# Tuning a nanobody against bacterial arsenate reductase

The target, a bacterial arsenate reductase: MGLKVYEYSKCSTCVKALKFLDTKKVKYEKLPIVEQPPTLKELKTMLSYLEEQGGSFKNLFNTSGQLYREFGISDKLKAGMTETEALKLLAANGKLIKRPFILSDKTGTVGFKEDVWKKLFTK

The starting binder, a 116-residue nanobody: EVQLVESGGGLVQPGRSLTLSCAASGFTVSDNFMGWYRQAPGKQRELVALIGVFGTNYADSVKGRFTISRDNAKNSIYLQMNSLRPEDTALYYCAAVDLLKPKTYWGQGTQVTVSS

The two are predicted to dock like this:
């Protein structure tokens, strides 16, 4: 399974997620989300997975981040930011993307929830 | 080079109206988010109104009194300010946010003073 993990080293959630993968001996490619953000194609693929899980493009945003507040993303969403606009902005700004960002050709998720990840990696 | 030039500020009595204008050059108004922010002395700059391609957002303190609009032919935005109050006194800034870049461009500001 070709698994990509886009992460940020100072993110405690990312640290927990990587420890989980290492404990489970899962092979993955670790990518720095700021310097090498997910591509527009990878963001669209992730969005498809999130929508299957009941989510939306809003789930792709790192809403607790300083950049989210500085660029006024909440205000822009209220002013009619579209999915297309959001994906382009996210592809250009890795700090805006919710991390960890975990993607393979079969599944994907953002953030770390141990219950969700146990189901993803128990086979 | 991006330039934003505000005009239309002035001194007005409470209850009166003003229209602010912002002409942009080096930046396409029709494709991006544009906004009006204001800063009163000793306070942080705050959002007044934001216009995107498909919608608008207003601060609660100005809803129903202020209207942001866009004129794509003139590459400009406007702020119609009705029923002005003394607490609306501030330096008003035009702001432009590129759709794809994490950069905000600011004008120099135009002063609005609401006083008897």
């Amino acid at each position: 399974m070709g698994l990509k993990v886009y992460e940020y080293s100072k993110c405690s959630t990312c640290v927990k997620a990587l420890k989980f993968l290492d404990t489970k001996k899962v092979k993955y490619e670790k990518l720095p989300i700021v310097e090498q953000p997910p591509t527009l194609k990878e963001l669209k693929t992730m969005l498809s997975y999130l929508e299957e899980q009941g989510g939306s493009f809003k789930n792709l945003f790192n809403t607790s981040g300083q950049l989210y507040r500085e660029f006024g993303i909440s205000d822009k969403l209220k002013a009619g930011m579209t999915e297309t606009e959001a994906l382009k902005l996210l592809a250009a700004n890795g700090k805006l993307i919710k991390r960890p960002f975990i993607l393979s050709d079969k599944t994907g998720t953002v953030g770390f929830k141990e219950d969700v990840w146990k189901k993803l990696f128990t086979k | 080079e991006v330039q934003l030039v505000e005009s239309g500020g002035g001194l007005v009595q409470p209850g009166r109206s003003l229209t602010l204008s912002c002409a942009a050059s080096g930046f396409t108004v029709s494709d991006n988010f544009m906004g009006w922010y204001r800063q009163a002395p000793g306070k942080q700059r705050e959002l007044v109104a934001l216009i995107g391609v498909f919608g608008t957002n207003y601060a609660d303190s100005v809803k129903g009194r202020f209207t942001i609009s866009r004129d794509n032919a003139k590459n400009s935005i406007y702020l119609q300010m009705n029923s002005l109050r003394p607490e609306d006194t501030a330096l008003y800034y035009c702001a432009a946010v590129d759709l794809l870049k994490p950069k905000t461009y600011w004008g120099q500001g135009t002063q609005v003073t609401v006083s008897s």

The site is a mostly helical patch of the target. Binder Leu47, Phe33 in CDR1 and the CDR2 loop meet the stretch from target Asp75 to Thr82, while CDR3 reaches target Phe71, Glu85 and Lys88.

Numbering runs sequentially along each chain, and residues are the binder's unless marked as the target's. All structures and outcomes here are computed, with no affinity measurements behind them.

## Phe33Asn + Gly52Met + Leu99Tyr

What happens when all three CDRs change together?

Prediction: This mutant is expected to hurt badly. Phe33 originally rests against target Lys76, Ala79 and Met81, Gly52 grazes target Ala79, and Leu99 meets target Glu85. The mutant cannot be placed reliably, so the cause stays open.

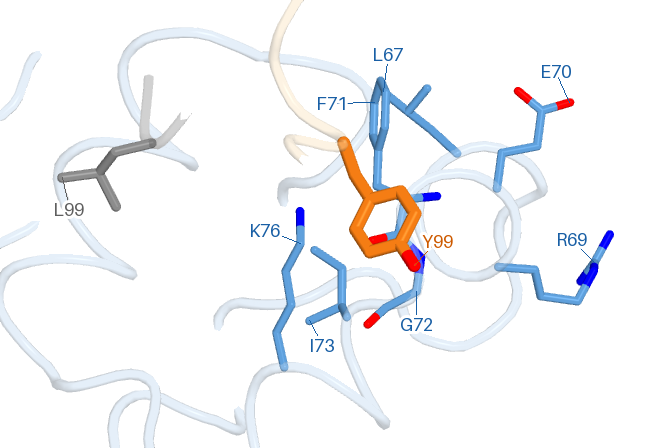
Leu99Tyr overlaid on the earlier pose, with the old side chain gray, the new one orange, and target residues including Phe71 and Lys76 blue. Each close-up shows one of several predicted models, with close polar atoms joined by dashes; some don't hold up in repeat predictions, and the text doesn't count them.

## Leu50Ile + Leu99Phe

How do other hydrophobic side chains compare with these leucines?

Prediction: The pair is expected to hurt severely. Leu50 lies against target Asp75, Lys76 and Ala79, and Leu99 against target Glu85. No dependable pose remains, suggesting that hydrophobicity alone is insufficient.

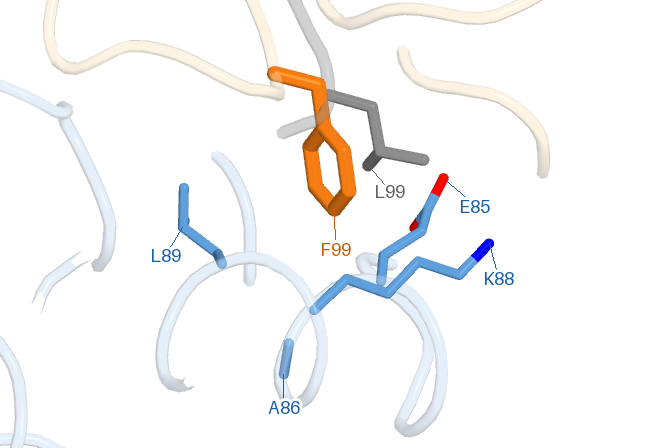
Leu99Phe with target Glu85, Lys88 and Leu89.

## Leu50Pro

What does proline do at position 50?

Prediction: Even alone, it is expected to hurt greatly. The binder's placement becomes uncertain, perhaps because proline removes a backbone NH and lacks leucine's reach toward target Asp75, Lys76 and Ala79.

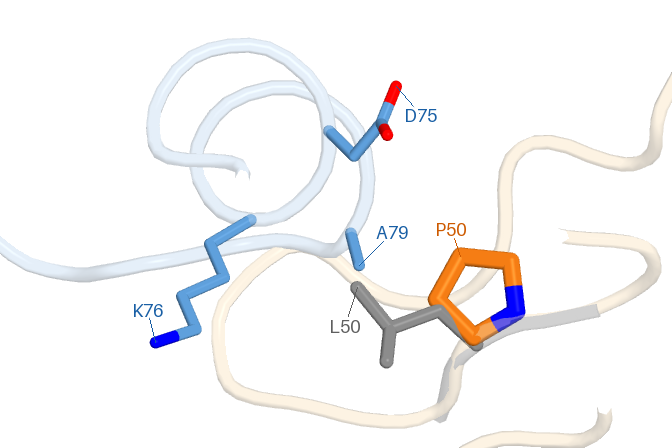
Leu50Pro on the earlier pose, with target Asp75, Lys76 and Ala79.

## Pro102Val

How does valine fare in place of the CDR3 proline?

Prediction: The substitution is expected to hurt. The proline ring sits against target Phe71, while valine yields no trustworthy pose to explain the loss.

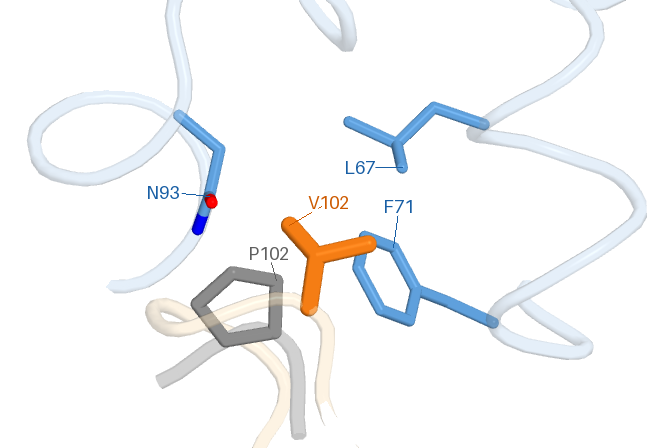
Pro102Val on the earlier pose, with target Leu67, Phe71 and Asn93.

## Phe33Tyr + Gly55Ser + Val97Ser

What do three added hydroxyl groups bring?

Prediction: They are expected to make little difference. Tyr33 hydrogen-bonds to target Glu85, Ser97 does so to target Lys76, and Pro102 reaches target Leu67. However, position 33 stops packing against target Ala79 and Met81, and position 55 loses its backbone hydrogen bond to that alanine. Gains and losses may cancel, and the starting design stays.

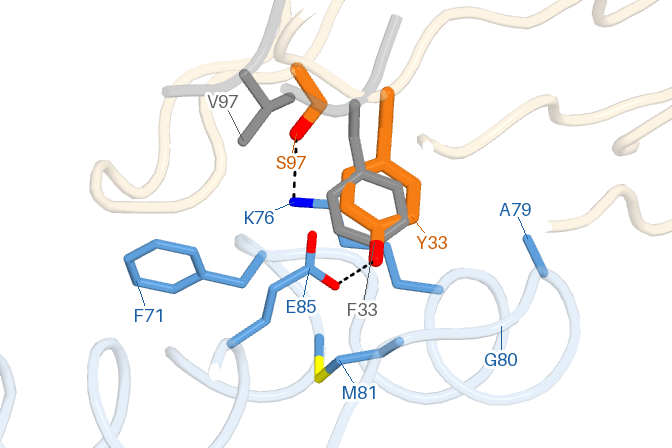
Phe33Tyr + Val97Ser with target Lys76, Ala79, Met81 and Glu85.

## Val53Gln

What about a longer, polar side chain in CDR2?

Prediction: Glutamine is expected to help, and it joins the best design so far. Both residues only brush target Glu85, so the contacts do not explain the gain.

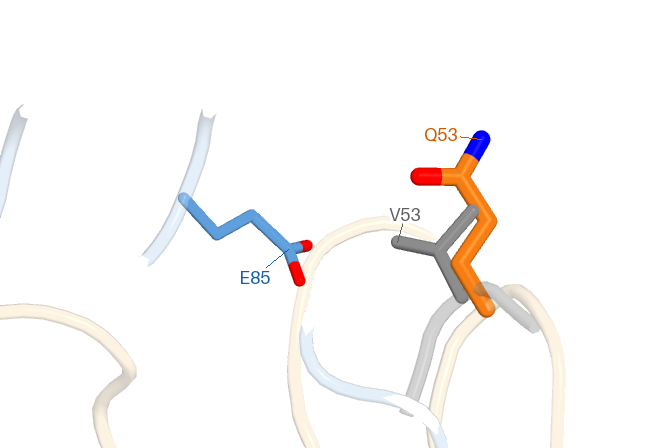
Val53Gln with target Glu85.

## Gly52Trp + Asn57Lys + Pro102Tyr

How does the interface respond to three larger residues?

Prediction: Together they are expected to hurt sharply. Beforehand, Gly52 and Asn57 lie by target Ala79, Asn57 also meets target Lys78, and Pro102 touches target Phe71. With no credible new pose, crowding and repulsion between lysines are only possibilities.

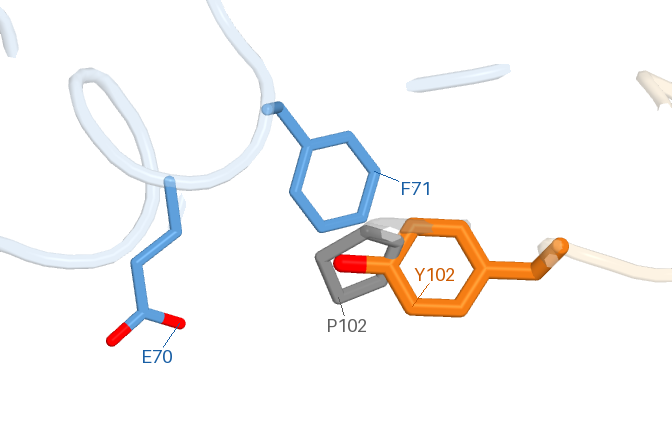
Pro102Tyr on the earlier pose, with target Glu70 and Phe71.

## Leu100Val

What follows from shortening this CDR3 side chain?

Prediction: Valine is expected to hurt. Packing against target Lys88 and Leu89 gives way to a backbone hydrogen bond with target Asn93, which apparently does not compensate for the shorter reach.

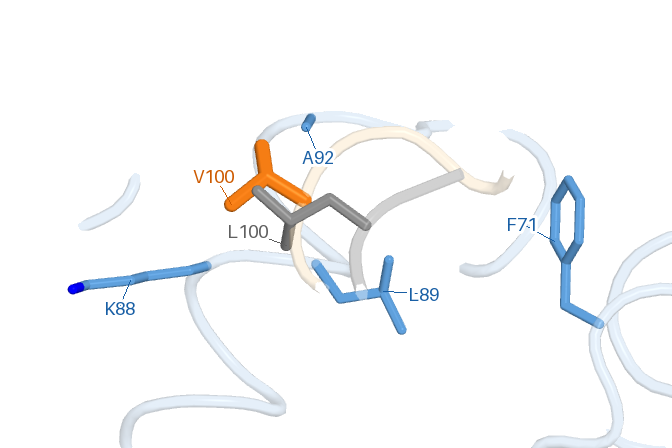
Leu100Val with target Lys88, Leu89 and Ala92.

## Leu50His + Thr56Asn

How do histidine and asparagine suit CDR2?

Prediction: This pair is expected to hurt heavily, and its position is unresolved. Thr56 only skims target Lys78 and Ala79, so the more closely packed Leu50 is the likelier source, though neither substitution is isolated.

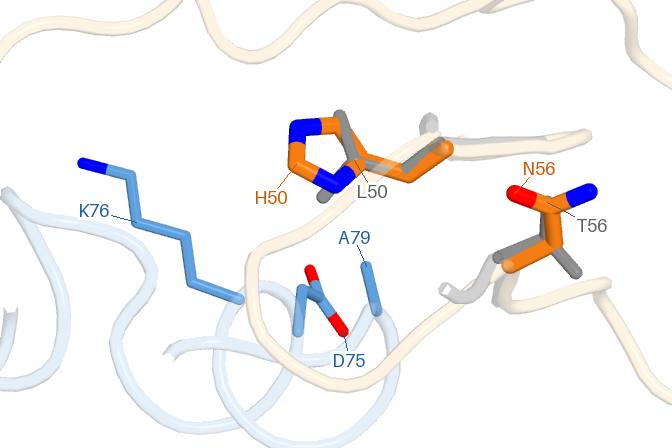
Leu50His + Thr56Asn on the earlier pose, with target Asp75, Lys76 and Ala79.

## Leu50Ala + Asn57Tyr + Pro102Leu

What if one side chain shrinks while two grow?

Prediction: The combination is expected to hurt badly. It alters residues facing target Phe71 and the helix from target Asp75 to Ala79, leaving no reliable complex from which to separate the effects.

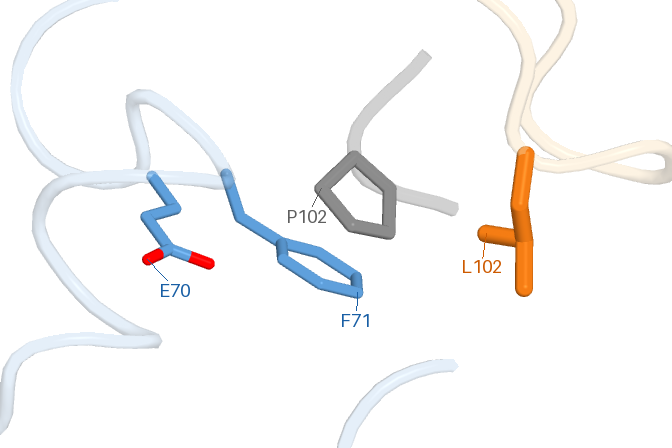
Pro102Leu on the earlier pose, with target Glu70 and Phe71.

## Gly55Asp

What does an acidic side chain do at position 55?

Prediction: Aspartate is expected to hurt greatly, with no convincing pose. Glycine bonds backbone to backbone with target Ala79. Since serine is tolerated in an earlier combination, aspartate's charge or greater size may prevent that close approach.

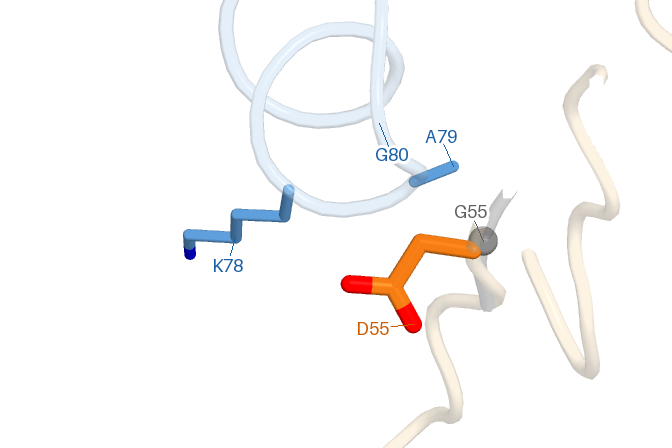
Gly55Asp with target Lys78, Ala79 and Gly80.

## Phe54Ala + Leu99Trp + Leu100Phe

What happens when aromatic bulk moves from CDR2 to CDR3?

Prediction: This mutant is expected to help greatly, becoming the best design so far. Where Phe54 leaned on target Thr82, Ala54 nestles against target Gly80 and forms a backbone hydrogen bond with it. Trp99 adds target Lys88 to its contacts, and Phe100 adds target Ala92.

Nearby, Gly52 and Asn57 hydrogen-bond to the backbones of target Ala79 and Asp75 respectively, and Gln53 meets target Thr82, although Leu50 leaves target Lys76. CDR2 may settle closer while the CDR3 rings cover more helix.

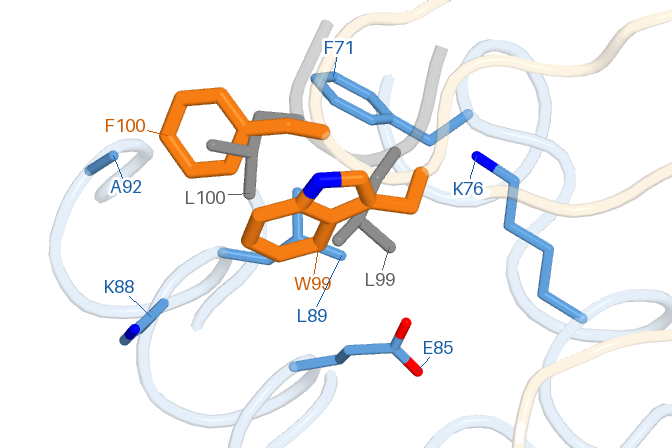
Leu99Trp + Leu100Phe with target Glu85, Lys88, Leu89 and Ala92.

## Phe100Leu with Trp99 and Pro102

What if position 100 alone returns to leucine?

Prediction: The reversal is expected to hurt severely. Packing against target Lys88, Leu89 and Ala92 dwindles to glancing contact. Gly52 and Ala54 also lose their backbone hydrogen bonds, suggesting that the ring steadies the whole arrangement in this design.

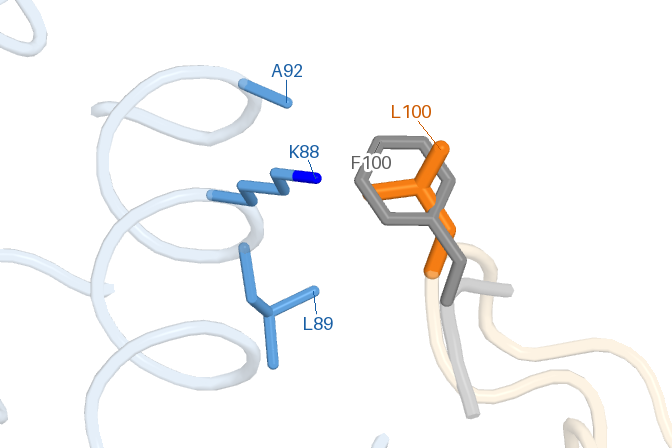
Phe100Leu with target Lys88, Leu89 and Ala92.

## Trp99Leu + Pro102Val

How do two branched residues compare with rings in CDR3?

Prediction: They are expected to help, and both enter the best design so far. Leu99 keeps target Glu85 and trades target Lys88 for Phe71 and Leu89. Val102 keeps target Phe71 and adds target Leu67 and Asn93.

Val97 now presses on target Phe71 and Lys76, and Leu50 regains that lysine, while the Gly52 and Ala54 backbone bonds and Gln53's packing disappear. A hydrophobic cluster around target Phe71 may outweigh those losses. Pro102Val alone hurts the starting design, so its effect probably depends on context.

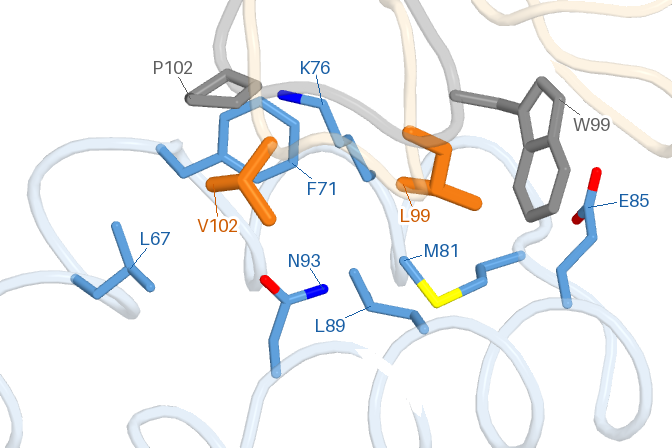
Trp99Leu + Pro102Val with target Leu67, Phe71, Glu85, Leu89 and Asn93.

## Gly52Asp + Ala54Gly

What comes of adding a charge and removing a methyl group?

Prediction: The pair is expected to hurt sharply, leaving the pose uncertain. Gly52 grazes target Ala79 and Ala54 rests on target Gly80, so aspartate may crowd the target, or glycine may loosen the loop.

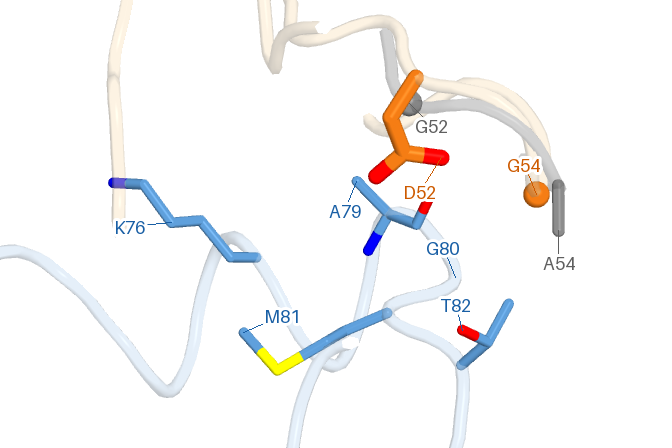
Gly52Asp + Ala54Gly on the earlier pose, with target Ala79, Gly80 and Met81.

## Leu50Trp + Gly52Ser

How does extra volume at the start of CDR2 fare?

Prediction: It is expected to hurt heavily. No reliable placement emerges. Tryptophan may overfill leucine's space beside target Asp75, Lys76 and Ala79, and serine could also contribute.

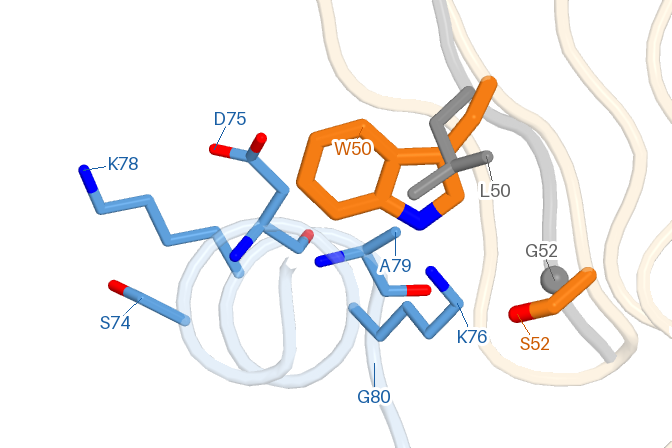
Leu50Trp + Gly52Ser on the earlier pose, with target Asp75, Lys76 and Ala79.

## Val97Asp

What does a negative charge do opposite target Lys76?

Prediction: Aspartate is expected to hurt. It keeps valine's contacts and forms a salt bridge with the lysine, and Val102 gains target Leu89. However, Phe100 loses target Glu85, Leu89 and its hydrogen bond to target Asn93. Those losses, plus stripping water from a carboxylate, may cost more than the bridge returns.

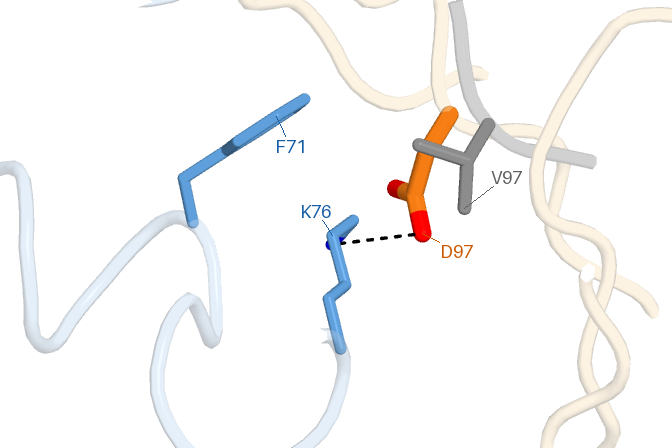
Val97Asp with target Phe71 and Lys76.

## Phe100Leu with Leu99 and Val102

How does leucine fare among these different neighbors?

Prediction: Here it is expected to be roughly neutral, and Phe100 stays. Leucine gives up target Glu85 and Leu89 but retains target Lys88 and the backbone hydrogen bond to target Asn93. Packing around target Phe71 may now make the binder's ring less necessary.

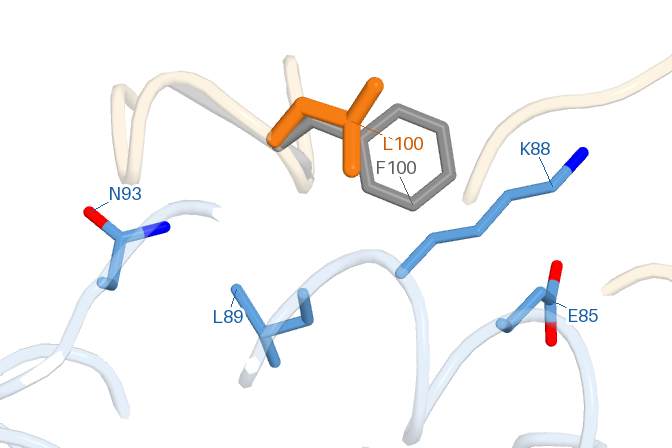
Phe100Leu with target Glu85, Lys88, Leu89 and Asn93.

## Ala54Val

What about a slightly larger residue at position 54?

Prediction: Little change is expected, so Ala54 is kept. Both side chains rest against target Gly80, which seems to leave room for either.

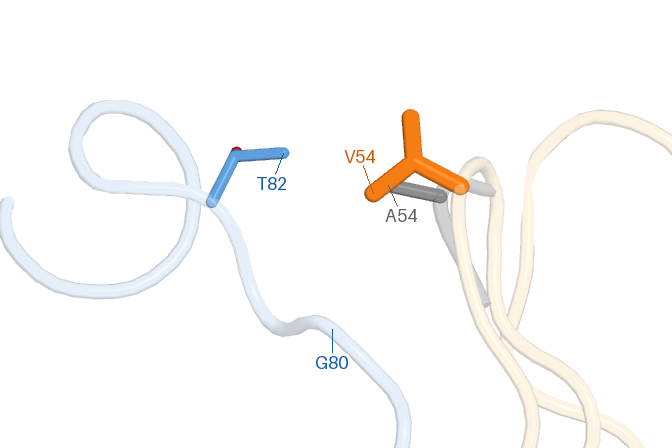
Ala54Val with target Gly80 and Thr82.

## The resulting design

The best design overall carries Val53Gln + Phe54Ala + Leu100Phe + Pro102Val and is predicted to bind far better than the start, with a confidently modelled interface.

Its sequence: EVQLVESGGGLVQPGRSLTLSCAASGFTVSDNFMGWYRQAPGKQRELVALIGQAGTNYADSVKGRFTISRDNAKNSIYLQMNSLRPEDTALYYCAAVDLFKVKTYWGQGTQVTVSS

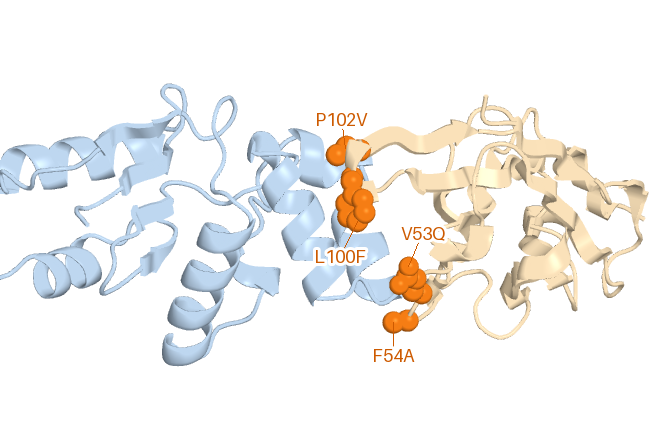
The whole final complex, with the target pale blue, the binder pale orange and the side chains that differ from the start as orange spheres.

## What this target wants from a binder

The predictions favor hydrophobic CDR3 packing, with Val97, Leu99 and Val102 together around target Phe71. Beside target Lys88 and Leu89, phenylalanine is the safest choice at position 100, while leucine matches it only in some settings.

Along target Asp75 to Met81, they favor an aromatic residue at 33, leucine at 50, glycine at 55 and alanine or valine at 54, with Asn57 hydrogen-bonding to the target backbone. Glutamine is preferred over valine at 53.

They argue against aspartate at 55 or 97 and valine at 100. Every mutant replacing Leu50 or Gly52 also fares far worse, although Gly52 is never changed alone.